User: The target is a carrier domain-containing protein from Pseudonocardiaceae, possibly just one domain of it: MSDNNLAAKVDLTLVDEVEEMVRNTAQLICAEQPDVPEPQSLMDLDSFSMVQILLELENTTGMQLLERFENFREGETFRDLAAFVVTLAAEDDAAAAAGEQPDTPAGAQDPARN

The starting design is a 72-residue minibinder: QRSRLDDLIRLFVRFLRAFIILMQHFFELKRRRAEDDDDDDDDFEREAREQEERDVEKFIEYYRRKLEELRQ

Here is the predicted structure of the unmutated complex.
């Protein structure tokens, strides 16, 4: 219940919202670099910018993206990356449901002994 | 007890992983373009290596700046 809702409240099930988040992140990272134009696709990025984008996305979403990026083989657009993030979020939700283990110590639900 | 130092160590480890993963990603992108073009394979290899070196230099400089900030 008390998942802290930080300022970046993006619904990771909605690809349009995730795409906007990805695009905004890429614009910020590239704006910090001299002589780097505003990116139109992932193909406009170099490896440094892409790593920074992935790291910032991990900070924003709380997800692990970097180690799973090797499955992102043919992505060329910001929407492709957004769809990848949506897919990973759905896999994380499915794994939690299949394991039937909460991801955290749910201490608030365990203090009562039956 | 130095949580900032722990963060820097994690950044360094992720740098190594990120470099390997992104190198394979860029290799696949350039391979797809080479299949469409009649470009020389030697140019493909040289440009990929030069891009890797440039990316590594950017990461080293970024890491140096983070270390300097910790000295405050």
């Amino acid at each position: 219940m008390s998942d802290n809702n930080l300022a970046a409240k993006v619904d990771l099930t909605l690809v349009d919202e995730v795409e906007e988040m990805v695009r905004n992140t890429a614009q910020l990272i590239c704006a910090e670099q001299p002589d780097v134009p505003e990116p139109q696709s992932l193909m406009d990025l170099d490896s440094f910018s892409m790593v920074q984008i992935l790291l910032e996305l991990e900070n924003t979403t709380g997800m692990q993206l970097l180690e799973r990026f090797e499955n992102f083989r043919e992505g060329e657009t910001f929407r492709d990356l957004a769809a990848f993030v949506v897919t990973l979020a759905a896999e994380d939700d499915a794994a939690a449901a299949a394991g039937e283990q909460p991801d955290t110590p749910a201490g608030a639900q365990d203090p009562a002994r039956n | 007890q130095r949580s900032r130092l722990d963060d820097l160590i994690r950044l360094f480890v992720r740098f190594l992983r990120a470099f390997i993963i992104l190198m394979q990603h860029f290799f696949e992108l350039k391979r797809r373009r080479a299949e469409d073009d009649d470009d020389d394979d030697d140019d493909f290899e040289r440009e990929a290596r030069e891009q890797e070196e440039r990316d590594v230099e950017k990461f080293i400089e970024y890491y140096r700046r983070k270390l300097e900030e910790l000295r405050q």

Where is the site?

Model: It spans helical target residues, including Ser47, Phe48, Val51, Glu58, Leu66, Glu67 and Phe69, and loop residues such as Gln33, Asp46 and Phe72. All structures and binding effects here are computed, not measured in a laboratory. Each mutant edits the parent, the best binder so far. The starting parent has no reliably predicted placement on the target.

User: What does Arg14Val do, in the binder's first helix?

Model: Predicted binding is weaker. A long, positive side chain becomes short and nonpolar, but neither version docks reliably, so contacts cannot explain the loss.

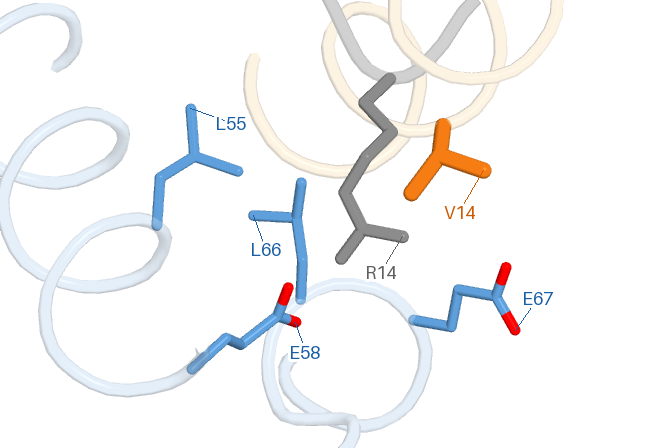
Arg14Val near target Leu55, Glu58, Leu66 and Glu67, with the old side chain gray, the new one orange and target residues blue. Only one of the repeated predictions is pictured each time, with dashes for its possible hydrogen bonds; the text follows the consensus of the predictions, so the two can differ.

User: And Arg14Asn?

Model: It also comes out behind in the prediction, with its placement unresolved. Asparagine is polar but neutral, so arginine's charge or reach may matter.

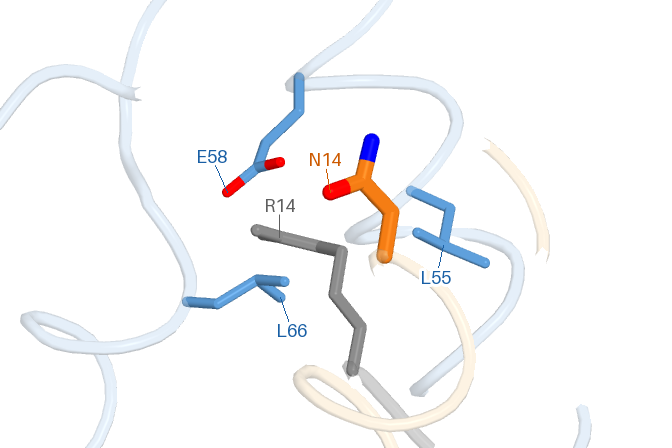
Arg14Asn with target Leu55, Glu58 and Leu66.

User: What about Ala18Leu, one turn along?

Model: That is computed to be unfavorable. The extra bulk might be hard to accommodate, though there is no dependable complex to show it.

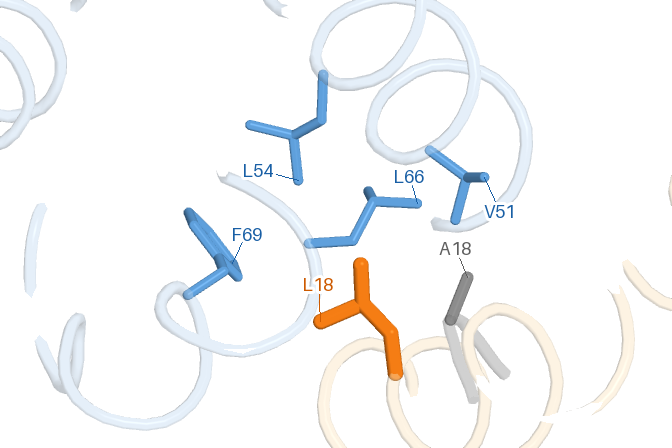
Ala18Leu beside target Val51, Leu54, Leu66 and Phe69.

User: How does Phe26Asn + Arg32Asp + Lys58Leu fare?

Model: Predicted affinity is lower. The first helix loses an aromatic ring and has a charge reversed, while the second loses a positive charge. Docking stays uncertain, and no single edit can be blamed.

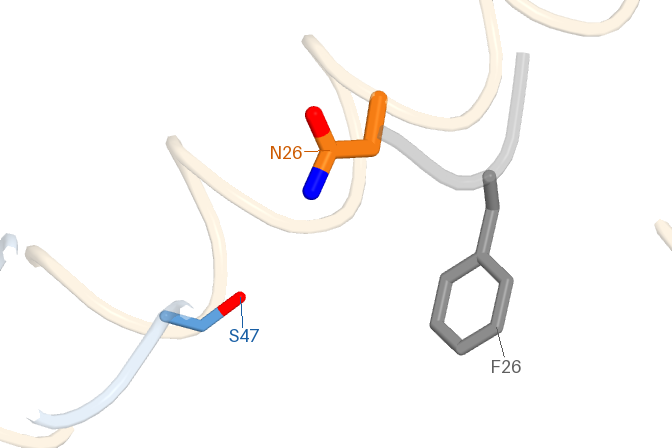
Phe26Asn near target Ser47, with the old binder overlaid on the new pose.

User: Arg33Lys, in the first helix?

Model: Predicted binding is essentially unchanged. The swap preserves the positive charge and leaves the placement unsettled.

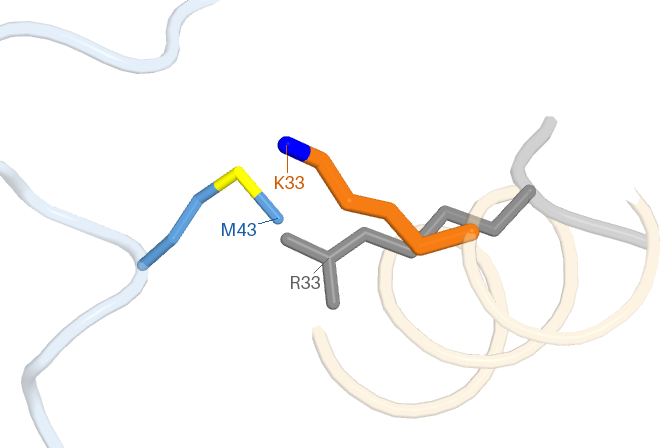
Arg33Lys beside target Met43.

User: And the same swap further back, Arg17Lys?

Model: The prediction is again about level. With no trustworthy docking for either version, the parent stays.

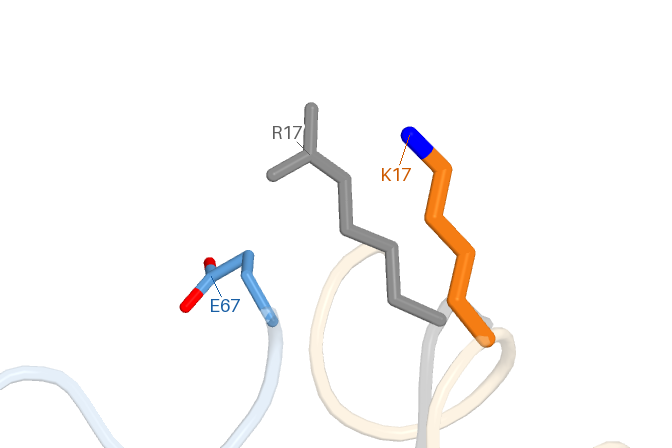
Arg17Lys near target Glu67.

User: What happens with Ala18Val + Lys58Gly + Tyr62Asn?

Model: Predicted binding is reduced. Binder position 18 grows, while the second helix loses a charge and a ring. Valine, glycine and asparagine all suit helices less than the residues they replace, but no reliable contacts point to a cause.

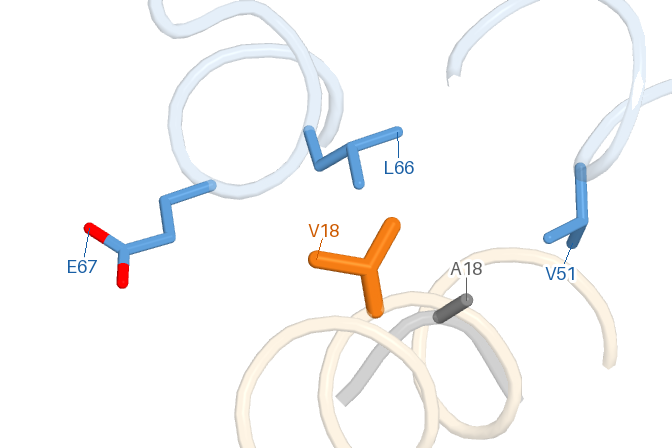
Ala18Val with target Val51, Leu66 and Glu67.

User: What does Leu22Ala do?

Model: Predicted binding is stronger, and this mutant becomes the parent. The binder now settles into a defined position, with Ala22, in its first helix, against target Ser47 and Phe69. Leucine was probably too bulky to let the surfaces meet.

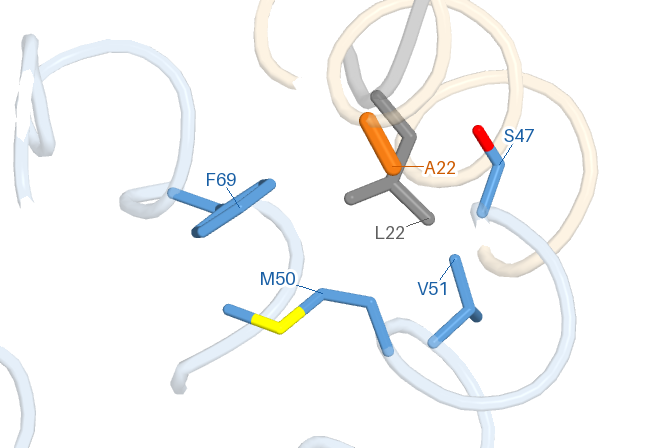
Leu22Ala among target Ser47, Met50, Val51 and Phe69.

User: How about Phe15Leu, in the same helix?

Model: Predicted affinity barely moves, so the edit is not kept. Phenylalanine touches target Phe48, Val51, Gln52 and Leu55, whereas leucine touches Val51 and Leu66. Either hydrophobic side chain seems to suit this largely nonpolar patch.

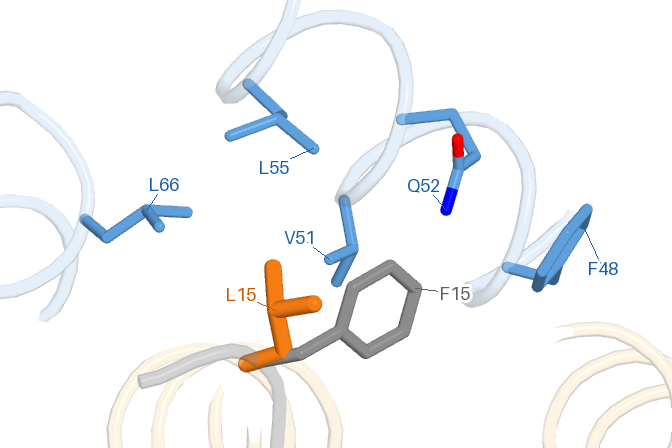
Phe15Leu with target Phe48, Val51, Gln52, Leu55 and Leu66.

User: And Leu11Phe?

Model: It ties with the parent in the prediction and is set aside. Both side chains rest on target Leu55, so the ring finds no new partner, and binder Phe15 loses touch with target Gln52.

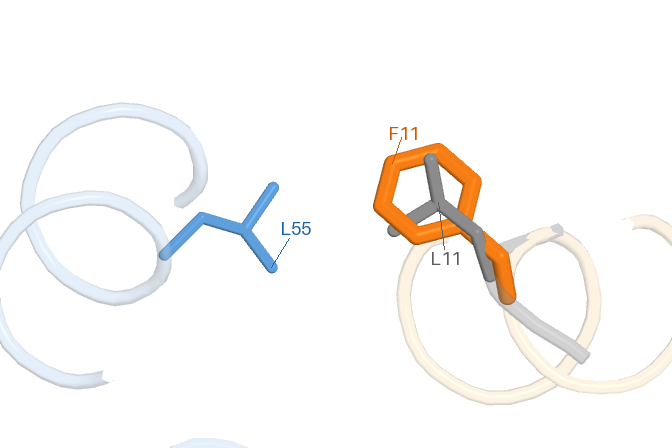
Leu11Phe beside target Leu55.

User: What about Arg14Met?

Model: Predicted binding is much weaker. The parent's Arg14 forms salt bridges with target Glu58 and Glu67 and lies against Leu66. Methionine is long but uncharged, and the defined docking disappears. Valine and asparagine also lack the charge, suggesting that pairing with these glutamates helps anchor the helix.

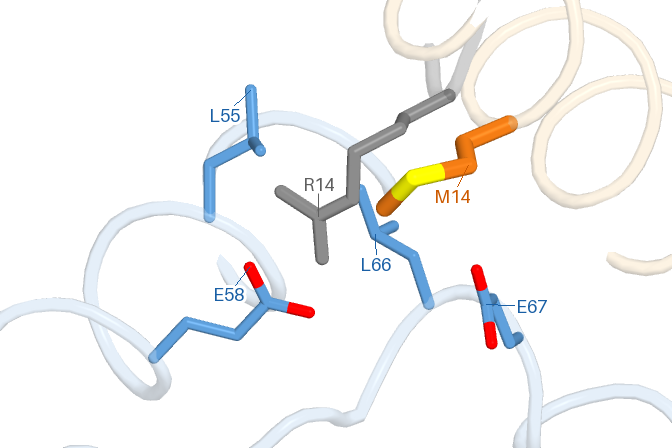
Arg14Met with target Leu55, Glu58, Leu66 and Glu67.

User: What does Phe26Glu do?

Model: It is computed to be unfavorable. Binder Phe26 leans on target Asp46, and with glutamate the placement becomes unreliable. Losing the ring and bringing acid next to acid could both contribute.

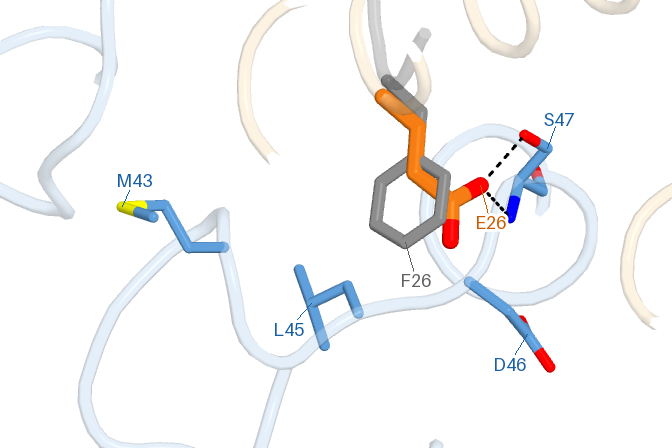
Phe26Glu near target Met43, Leu45, Asp46 and Ser47.

User: How does Phe15Leu + Ile21Val + His25Phe fare?

Model: It comes out ahead in the prediction, and all three edits enter the parent. Binder Leu15 again meets target Val51 and Leu66, and Val21 keeps isoleucine's contacts with target Phe69 and Glu70. Binder His25 lay along the target loop from Phe72 to Gly75, hydrogen bonding to the Gly75 backbone, while Phe25 sits against target Phe69 and Phe72. Binder Leu11 leaves target Leu55, and binder Arg32 loses its salt bridge to target Glu74.

The aromatic cluster is a plausible source of the gain, especially as Phe15Leu alone was neutral, but no mutant isolates it.

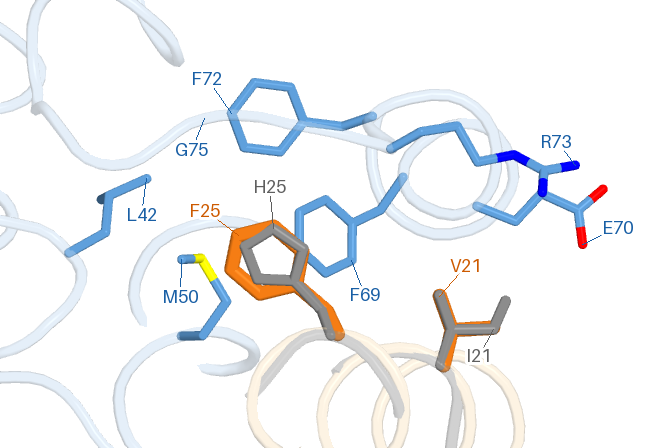
His25Phe and Ile21Val with target Phe69, Glu70, Phe72, Arg73 and Gly75.

User: And Phe19Met + Phe26Trp + Lys58Arg?

Model: Predicted affinity is far lower. Binder Met19 keeps target Ser47 and Val51 and adds Phe48. However, binder Phe26 nestled against target Leu45, Asp46, Ser47 and Met50, and tryptophan makes only a hydrogen bond to the Leu45 backbone. Binder Arg58 retains lysine's hydrogen bond to target Gln33 and contact with Phe48, but loses the salt bridge to Asp46. Binder Leu15 also leaves target Leu66. The larger side chains may fit poorly around target Asp46, though their effects cannot be separated.

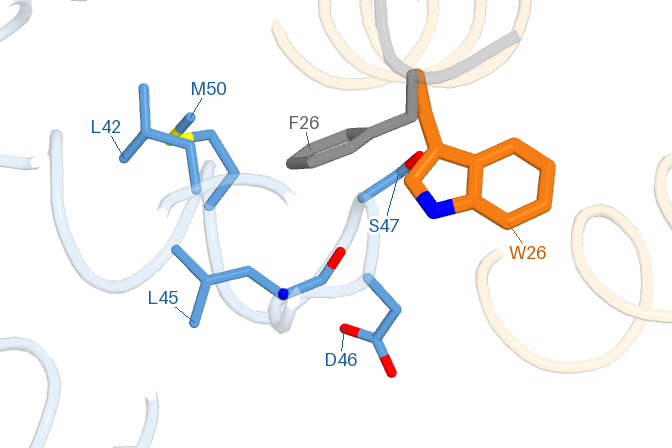
Phe26Trp with target Leu42, Leu45, Asp46, Ser47 and Met50.

User: What about Phe19Leu?

Model: Predicted binding is improved, making this the parent. Leucine touches target Ser47 and Val51 just as phenylalanine did, and binder Asp55, in the second helix, gains a hydrogen bond to the backbone of target Phe48. The smaller side chain may let that helix settle closer.

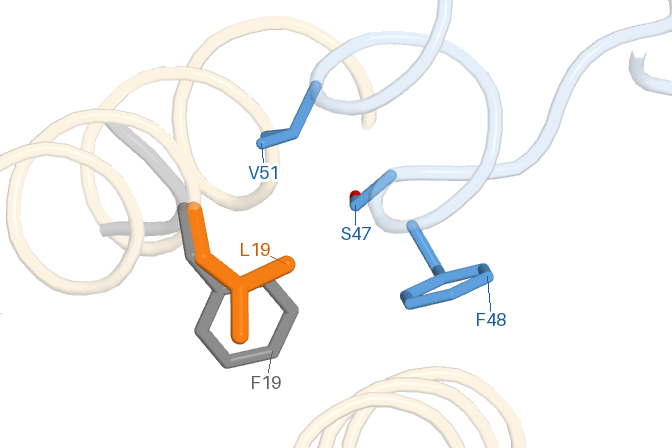
Phe19Leu beside target Ser47, Phe48 and Val51.

User: Phe59Tyr, in the second helix?

Model: Predicted binding is about the same, and the parent stays. Either ring only grazes target Phe48, and the added hydroxyl finds no partner on the target.

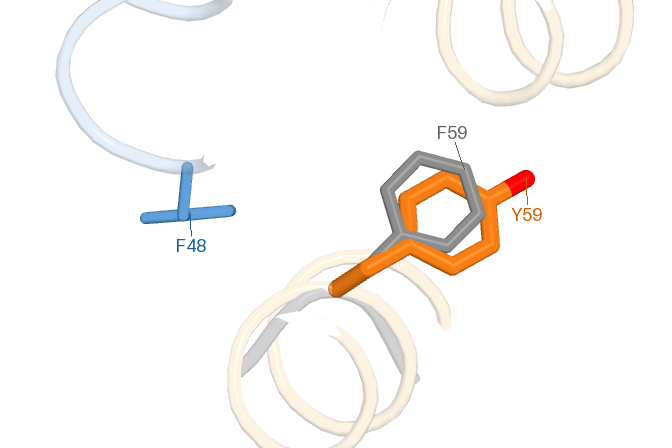
Phe59Tyr near target Phe48.

User: And its neighbor, Lys58Glu?

Model: That is computed to be strongly unfavorable. Lysine's hydrogen bond to target Gln33, salt bridge to Asp46 and contact with Phe48 all vanish, and glutamate makes no lasting contact. Binder Leu19 picks up target Phe48, but binder Leu15 loses target Val51 and Leu66, and binder Asp55 loses its hydrogen bond to the target Ser47 backbone. Repulsion from target Asp46 probably shifts the whole interface.

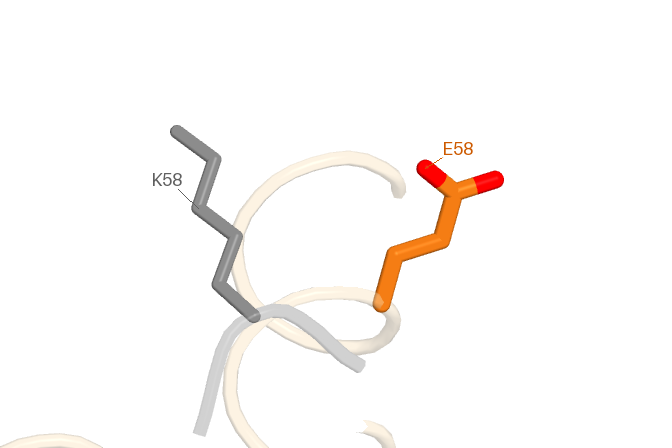
Lys58Glu with the old binder overlaid on the new pose and no target residue close enough to draw.

User: What does Leu19Glu + Phe25Ala + Tyr62Leu do?

Model: It falls far behind in the prediction and no longer docks reliably. In the parent, Leu19 meets target Ser47 and Val51, Phe25 meets target Phe69 and Phe72, and Tyr62 meets target Phe48 and Gln52. Putting a charge against valine and removing both rings could each be costly, but their shares are unknown.

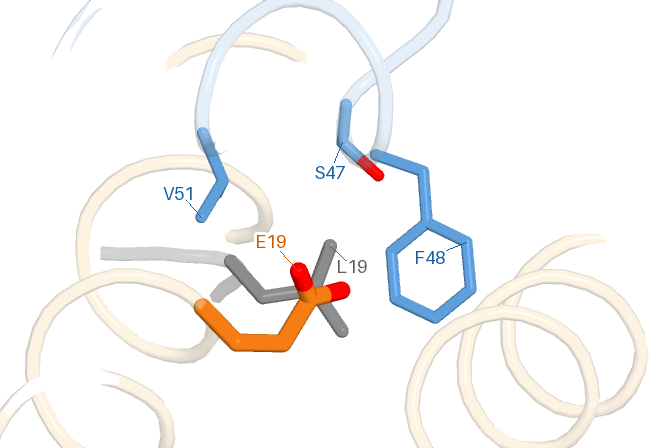
Leu19Glu with target Ser47, Phe48 and Val51.

User: How about Met23Asp + Arg33Glu + Asp37Glu, all in the first helix?

Model: Predicted binding is weaker. Binder Asp23 keeps methionine's backbone hydrogen bond to target Ser47 and adds one from its side chain. Binder Glu33 touches target Met43 as arginine did, and binder position 37 has no persistent contact either way. These contacts do not explain the loss, although extra negative charge may sit badly with an acidic target.

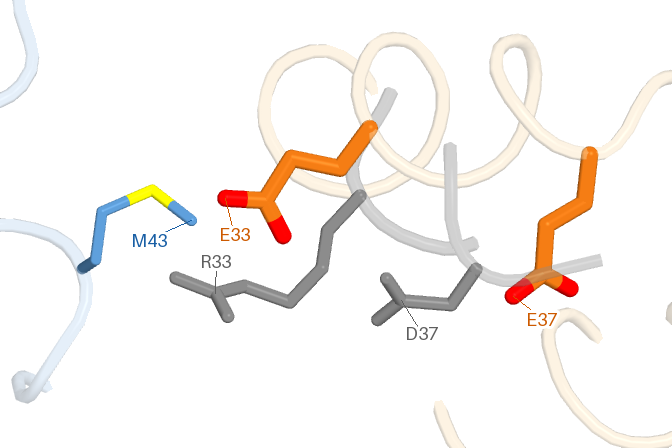
Arg33Glu and Asp37Glu, with target Met43.

User: Which design is best overall?

Model: The one carrying Phe15Leu + Phe19Leu + Ile21Val + Leu22Ala + His25Phe. It has a confidently modelled interface and far stronger predicted binding than the start: QRSRLDDLIRLFVRLLRALIVAMQFFFELKRRRAEDDDDDDDDFEREAREQEERDVEKFIEYYRRKLEELRQ

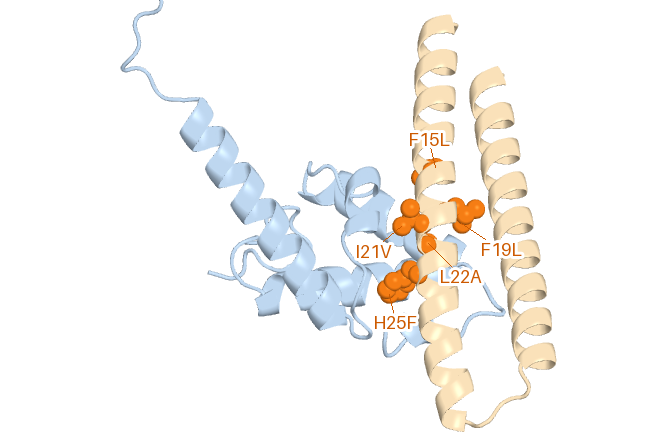
The final complex, with the target pale blue, the binder pale orange and side chains that differ from the start as orange spheres.

User: So what does this target want from a binder?

Model: The predictions favor a helix with a closely fitted hydrophobic face. Binder positions 18 and 22 do best as alanine, the first against target Val51 and Leu66, the second against Ser47. Binder position 19 prefers leucine to phenylalanine, while 15 accepts either. Binder Val21 and Phe25 cover target Phe69, Glu70 and Phe72, though their support comes from combined edits. Binder Phe26 fits against the target stretch from Leu45 to Met50, and every mutant replacing it has weaker predicted binding.

Positive charges flank that face: binder Arg14 pairs with target Glu58 and Glu67, and binder Lys58 with target Asp46. On the second helix, Asp55 hydrogen bonds to target Ser47 and Phe48, and Tyr62 rests on target Phe48 and Gln52.

The predictions argue against bulk at binder positions 18 and 22, a neutral residue at 14, and acid at 26 or 58. They also caution against relying on an added hydrogen bond, since a mutant can gain one and still lose predicted affinity.